A phenylalanine is the only aromatic residue at this site on a TusA family sulfurtransferase from a Nitrospinota bacterium. It lies on a strand, in a surface that also takes in a helix and nearby loops, mixing aliphatic side chains with arginines and lysines. The binder is a 125-residue nanobody, numbered sequentially along its chain. Every structure here is computed, and every gain, loss or tie is an estimate rather than a measurement.

Target sequence: MVGQTPATIADKFIDISNEVCPMSFVLTKLAIEELADGQVLELVCGAGDPVRNISIQLKDEGHTIINVKREGEKHFRLQIRKNN

Starting nanobody: QVQLVESGGGSVQAGGSLRLSCAASGKFSSLLIMGWFRQAPGKEREGVAALFTPSGETYYADSVKGRFTVSLDNAKNTVYLQMNSLKPEDTALYYCAALKILSDNPLSPDDVDYWGQGTQVTVSA

Folding the sequences together gives this model.
């Protein structure tokens, strides 16, 4: 019941929760490069430094985080719209 | 850039309620977390309540759970803090805060990008 935005249907999904830098960044970039402008990537990553670092990368690359959901103690699920 | 302006502070007796507002101007779409911190005299600034702006998911300090509610009005780019069942220990300067990145600890001041000037809340016994 906590104010949650309904998930958008994603065009692509990746799970990088078992990846570390730099592989997590590379996989995220490759997944987004497969999308057309405006399409949505759904991504699962670890809590802590991973979600922080992925949000920095996505902003630096000009993409928009359109949904964020914490899943348990260890994971975040993000939805990202590709811009450009 | 983003500017944050708080309002709604004041004095109230214990058991009372107040509602704080924080209007954000500028690049609101760049913000991923908004929330409230407070600082009592002689104490460290502490996180009170925060939310992720894209989803509305909320986080609260244990000391305020069940009494305070943080919410966001996207149309007005305004975050609110509804404070119920106020206690003298809630007396503090309340700051609006915003982050441009995600954090798994939204109540930590370390990653805050923008601070408001603060609004005083005083709760008398």
């Amino acid at each position: 019941m906590v104010g949650q935005t309904p998930a958008t249907i994603a065009d692509k999904f990746i799970d990088i929760s078992n990846e570390v830098c730099p592989m997590s960044f590379v996989l995220t970039k490759l997944a987004i490069e497969e999308l057309a402008d405006g399409q949505v990537l759904e991504l699962v990553c670890g809590a802590g430094d991973p979600v922080r670092n992925i949000s920095i990368q996505l902003k630096d690359e000009g993409h928009t985080i359109i949904n964020v959901k914490r899943e348990g103690e260890k994971h975040f699920r993000l939805q990202i719209r590709k811009n450009n | 850039q983003v500017q944050l302006v708080e309002s709604g502070g004041g004095s109230v007796q214990a058991g009372g309620s107040l509602r704080l507002s924080c209007a954000a101007s500028g690049k609101f779409s760049s913000l991923l977390i908004m929330g409230w911190f407070r600082q009592a005299p002689g104490k460290e600034r502490e996180g009170v309540a925060a939310l992720f702006t894209p989803s509305g998911e909320t986080y609260y300090a244990d000391s305020v759970k069940g009494r305070f509610t943080v919410s966001l009005d996207n149309a007005k780019n305004t975050v609110y803090l509804q404070m119920n069942s106020l206690k003298p220990e809630d007396t503090a300067l309340y700051y609006c805060a915003a982050l441009k990145i995600l954090s798994d600890n939204p109540l930590s001041p370390d990653d805050v990008d923008y601070w408001g000037q603060g609004t005083q809340v005083t709760v008398s016994a």

In the starting model, the binder's CDR1 meets target Lys59 and Ile65, and CDR2 lies along the strand from Ile66 to Arg70. CDR3 reaches the helix from Val51 to Lys59 and the loop at Ala47 and Gly48. This nanobody is the initial working design, and all swaps are on the binder.

Together, S30I in CDR1 and S55D in CDR2 seem to diminish predicted affinity. Binder Ser30 has a backbone hydrogen bond to target Lys59, and binder Ser55 bonds to the backbone of target Val68. The variant docks differently, with Ile30 grazing target Val2, Gly3, Ile65 and Val68, and Asp55 forming a salt bridge with target Arg70. The new charge pair apparently does not make up for the arrangement it replaces.

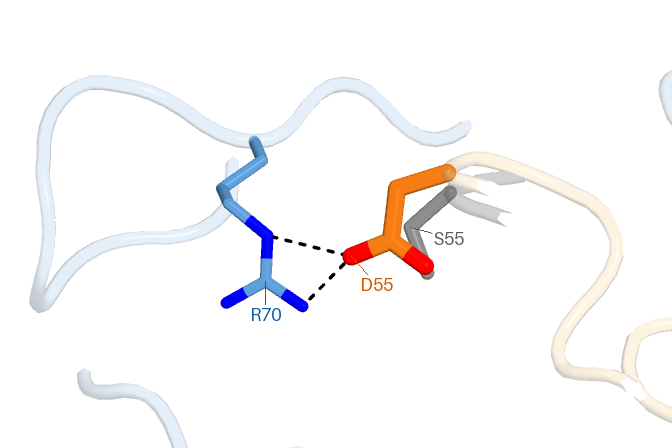
S55D near target Arg70, with the old binder laid onto the new pose, the old side chain gray, the new one orange and target residues blue. These views use one predicted model apiece and draw its polar contacts as dashes; the description keeps to bonds found in a majority of the models.

The L102Y and D104N substitutions in CDR3 sharply reduce predicted affinity, and the variant cannot be placed reliably. In the working design, binder Leu102 nestles among target Val51, Ser55, Val68 and Leu78. Binder Asp104 rests against target Ala47, Gly48 and Phe76 and hydrogen-bonds to the Gly48 backbone. Tyrosine may be too large for the hollow, or the neutral amide a poorer partner for the loop; the pair does not separate these possibilities.

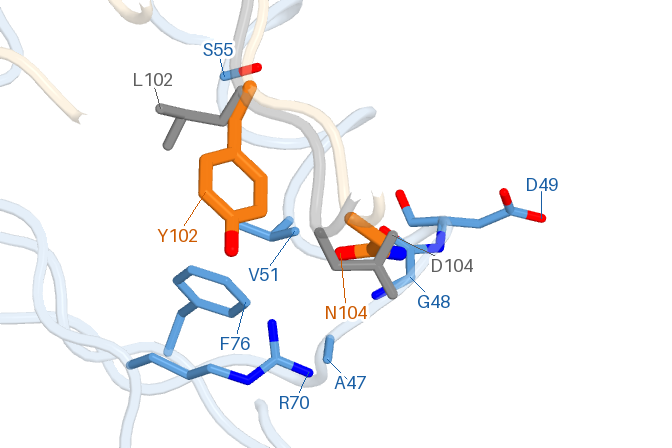
L102Y and D104N laid onto the earlier pose, near target Ala47, Gly48, Val51, Ser55 and Phe76.

The binder bearing P54Y and S55N in CDR2 is predicted to engage the target far less tightly than the working design does. Binder Pro54 normally lies against target Ile66, Asn67 and Val68, with Ser55 bonded to the strand beside it. The variant has no dependable pose. Both replacements are larger, so crowding is plausible, as is the loss of proline's hold on the loop shape.

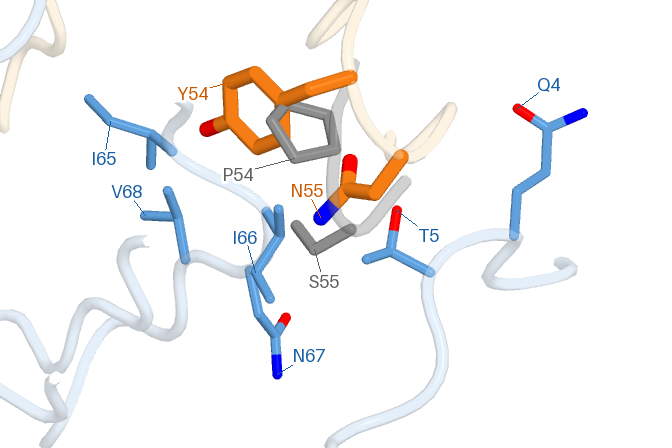
P54Y and S55N beside target Thr5, Ile66, Asn67 and Val68.

Once S55D is made alone, the binder is expected to grip the target far more loosely. No trustworthy pose remains, so the salt bridge seen alongside S30I cannot be counted on. The serine hydroxyl can donate a hydrogen bond to the backbone of target Val68, whereas aspartate cannot, and it probably brings unwelcome bulk and charge close to the strand.

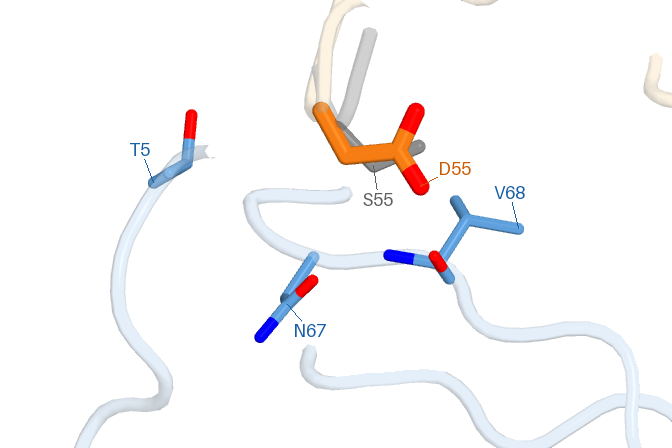
S55D beside target Thr5, Asn67 and Val68.

With L32I in CDR1 and Y59G in CDR2, the binder is expected to bind much less tightly, and its placement becomes uncertain. Binder Leu32 touches target Ile65, while binder Tyr59 only brushes target Arg70 and Phe76. Isoleucine moves the branch closer to the backbone, and glycine removes a whole ring that may also support the loop. Either could be responsible.

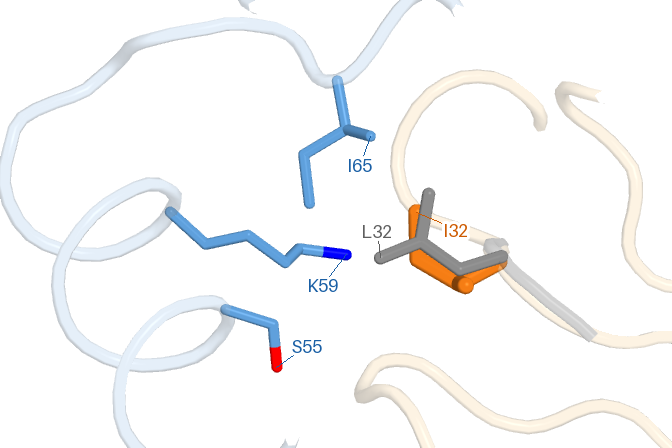
L32I near target Ser55, Lys59 and Ile65.

E57R in CDR2 seems to diminish predicted affinity severely. Binder Glu57 hydrogen-bonds to the backbone of target Arg70, and with arginine the complex no longer settles into a credible pose. The swap likely removes an acceptor for that bond while placing positive charge beside target Lys69 and Arg70.

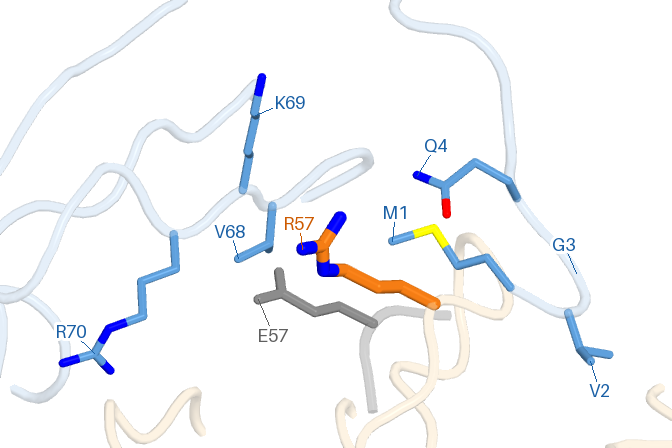
E57R near target Gln4, Val68, Lys69 and Arg70.

The G56H substitution in CDR2, with L99I in CDR3, enhances predicted affinity. Neither position holds a steady target contact before or after, and binder Pro54 loses its backbone hydrogen bond to target Thr5. The contacts do not explain the gain, though an effect on loop shape is conceivable. Both swaps enter the working design.

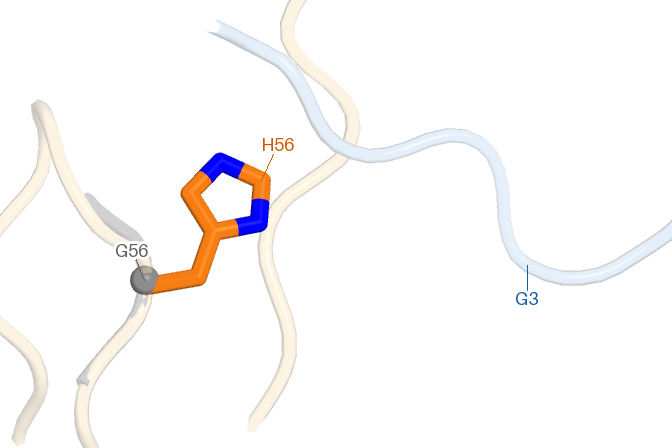
G56H near target Gly3.

The binder bearing F52I in CDR2 and S103M in CDR3 is predicted to engage the target less tightly than the working design does. Binder Phe52 spans target Val68 and Phe76, but isoleucine reaches only Val68. Binder Met103 skims Phe76 much as serine does. Elsewhere, binder Ser30 loses its bond to target Lys59, and binder Lys100 presses against that same lysine, bringing like charges together. The lost aromatic contact and this repulsion could both contribute.

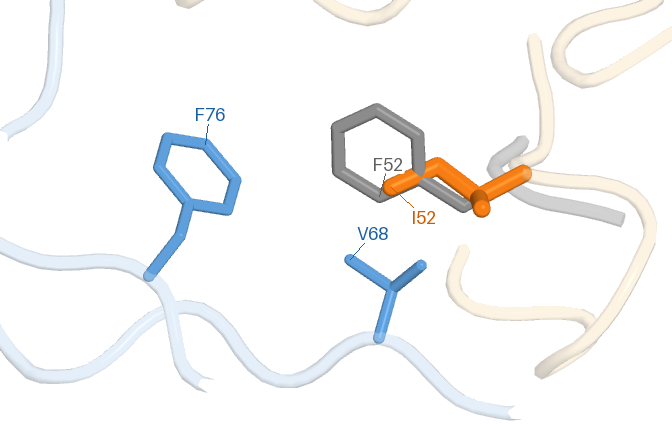
F52I beside target Val68 and Phe76.

Once S103R is made in CDR3, the modelled binder grips the target far more loosely and has no convincing pose. Binder Ser103 has only a glancing contact with target Phe76, so there is little direct contact to lose. Methionine here is compatible with docking, which suggests that arginine's charge, on an already basic surface, matters more than length alone.

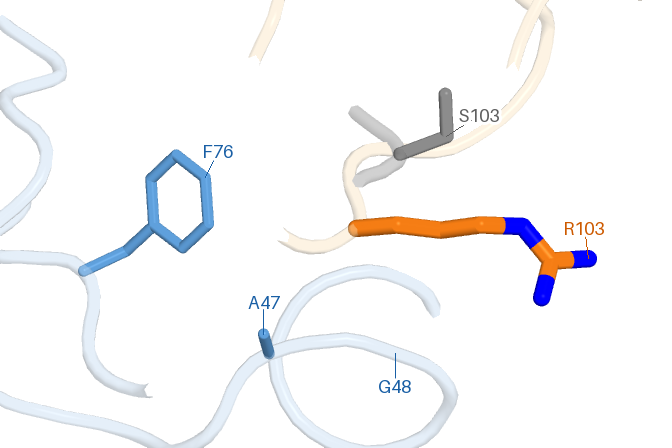
S103R near target Ala47, Gly48 and Phe76.

With S55G in CDR2, the binder is expected to bind much more tightly. The serine's bond to target Val68 goes, and Gly55 makes a backbone-to-backbone hydrogen bond with target Thr5. Binder Pro54 now bonds to the Val68 backbone itself and extends its contact to target Ile65, while binder Glu57 settles against target Lys69. Removing the side chain apparently lets the loop fit the strand more closely, consistent with the poor showing of variants carrying aspartate or asparagine here. Gly55 joins the working design.

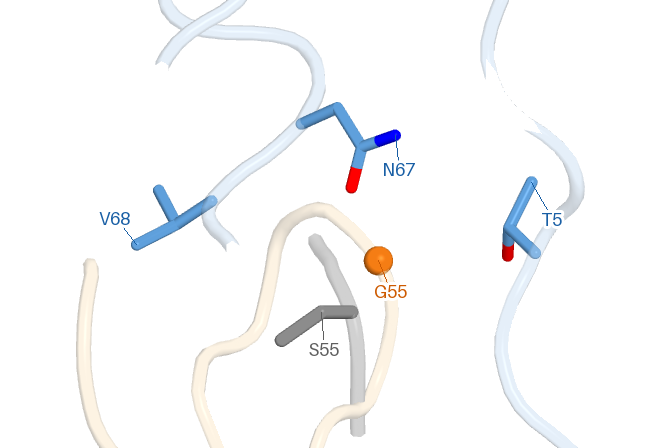
S55G beside target Thr5, Asn67 and Val68.

I101V and D111S, both in CDR3, seem to leave predicted affinity intact. Binder Val101 keeps the contacts that isoleucine makes with target Arg52 and Ile56. Binder Ser111 gives up the aspartate's salt bridge to Arg52 and finds no lasting partner. That bridge may be worth little, as is common for exposed charge pairs, although the swaps could offset each other. Neither is kept.

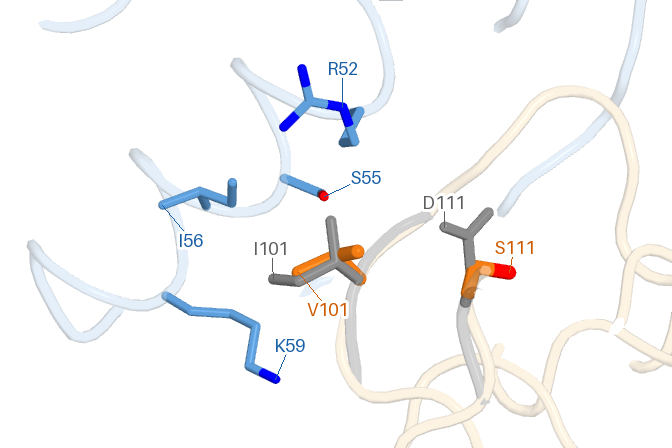
I101V and D111S near target Arg52, Ser55, Ile56 and Lys59.

The L102E substitution in CDR3 greatly reduces predicted affinity and leaves the docking unresolved. The leucine's hollow is lined largely by nonpolar target residues, namely Val51, Val68 and Leu78. Glutamate would have to shed water there without a compensating charge. Taken with the tyrosine-bearing variant, this points to a need for a nonpolar side chain of about leucine's size.

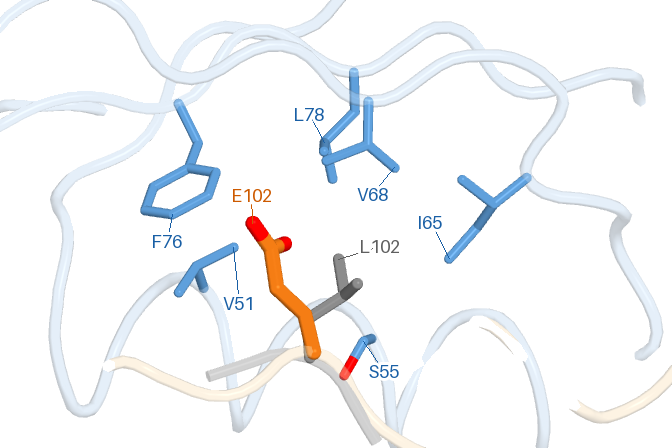
L102E laid onto the earlier pose, among target Val51, Ser55, Val68 and Leu78.

The binder bearing H56G, a reversion in CDR2, is predicted to engage the target about as tightly as the working design does. Binder His56 by now brushes target Gly3, Gln4 and Thr5, and glycine trades this for a backbone hydrogen bond to Gln4. The histidine looks dispensable next to Gly55. That hints at L99I as the source of their earlier joint gain, but the loop has since changed, so the credit stays uncertain. His56 remains.

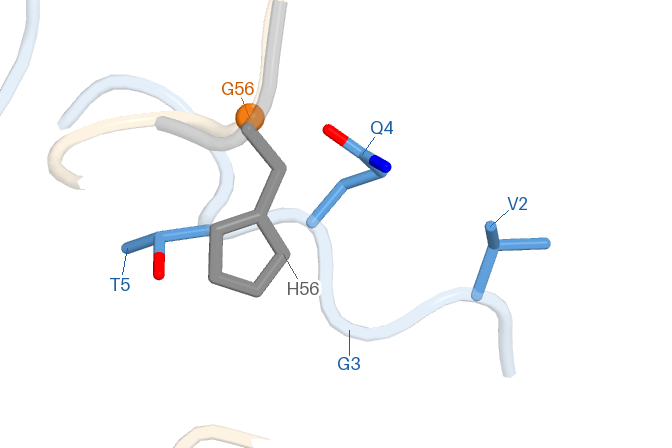
H56G beside target Gly3, Gln4 and Thr5.

Once G55S in CDR2 and S103P in CDR3 are made, the binder is expected to grip the target far more loosely, with no reliable placement. Serine replaces the glycine that bonds to target Thr5, undoing a large predicted gain. Yet earlier designs dock with serine there, so proline may add damage of its own. Binder position 103 only grazes target Arg52 and Phe76, but a proline could distort the backbone between binder Leu102 and Asp104.

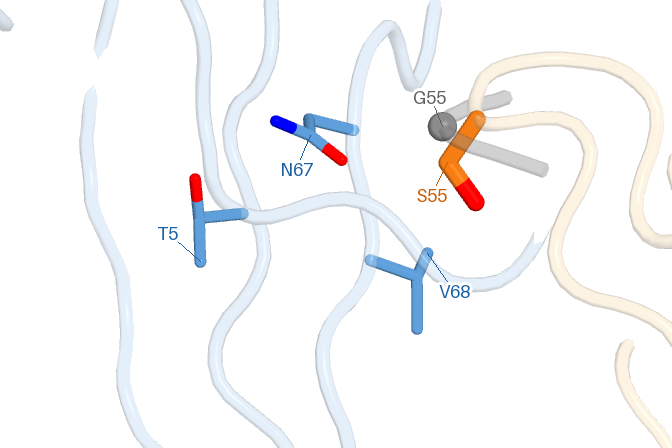
G55S beside target Thr5, Asn67 and Val68.

With S30D in CDR1, the binder is expected to bind just as tightly. Binder Asp30 keeps the serine's hydrogen bond to target Lys59 and forms no salt bridge with it. Because the bond uses the binder's backbone, the side chain probably has some freedom. The working design keeps Ser30.

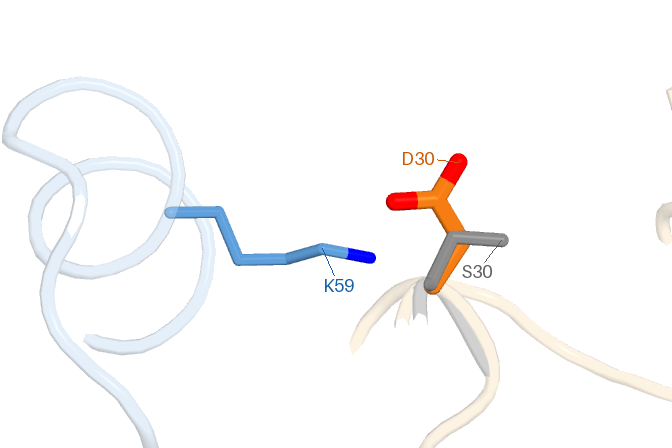
S30D beside target Lys59.

F52M and Y59K, both in CDR2, seem to diminish predicted affinity greatly. Binder Met52 still reaches target Val68 and Phe76. Binder Tyr59 rests against target Arg70 in the working design, and lysine replaces that contact with a close approach of like charges. Repulsion is the more visible explanation, though flexible methionine may also fit less well than a flat ring.

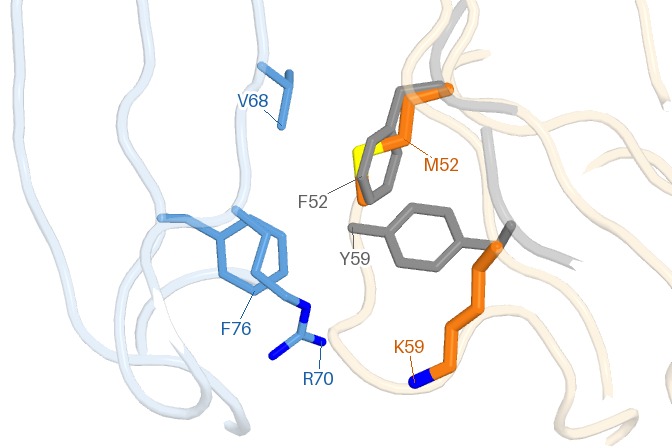
F52M and Y59K near target Val68, Arg70 and Phe76.

The F52P and Y59H substitutions in CDR2 sharply reduce predicted affinity. Binder Pro52 touches target Val68 but misses Phe76, and binder His59 makes only faint contact with target Arg70. Binder Pro54 loses contact with target Asn67 and Val68, and binder Gly55 loses its bond to target Thr5. New contacts from binder Glu57 to target Arg70 and binder Ile101 to target Lys59 apparently fall short of compensating. The loop seems to have slipped, though neither swap can be blamed alone.

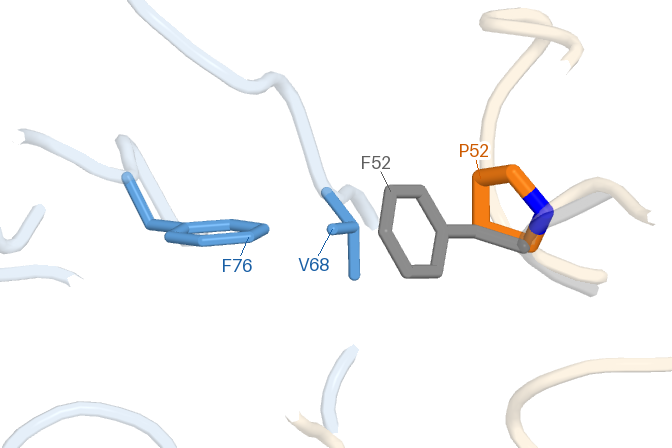
F52P beside target Val68 and Phe76.

The best design carries S55G, G56H and L99I. It is predicted to bind far more tightly than the starting nanobody, and its modelled interface is confident.

Final nanobody: QVQLVESGGGSVQAGGSLRLSCAASGKFSSLLIMGWFRQAPGKEREGVAALFTPGHETYYADSVKGRFTVSLDNAKNTVYLQMNSLKPEDTALYYCAAIKILSDNPLSPDDVDYWGQGTQVTVSA

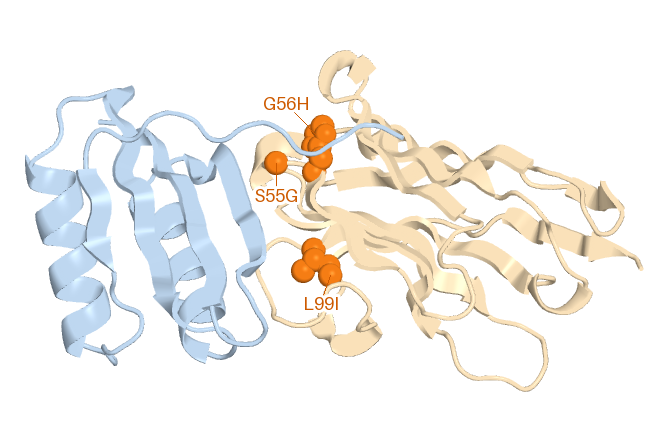
The whole final complex, with the target pale blue, the binder pale orange and side chains that differ from the start as orange spheres.

The predictions favor a binder whose CDR2 fits closely along the target strand. Glycine at binder position 55 is the clearest gain, accompanied by backbone bonds from Gly55 to target Thr5 and from Pro54 to target Val68. Binder Glu57 supplies an acceptor for the backbone of target Arg70. In CDR3, leucine at 102 suits the hollow formed by target Val51, Val68 and Leu78.

On the evidence of paired swaps only, the predictions also favor keeping binder Phe52 against target Val68 and Phe76, Tyr59 against Arg70, Leu32 against Ile65, and Asp104 at the Gly48 loop. Binder positions 30, 56, 101 and 111 tolerate some change. The computed outcomes argue against added bulk at binder position 55, an acid at 102, and positive charge at 57, 103 and probably 59, where the binder approaches an already basic surface.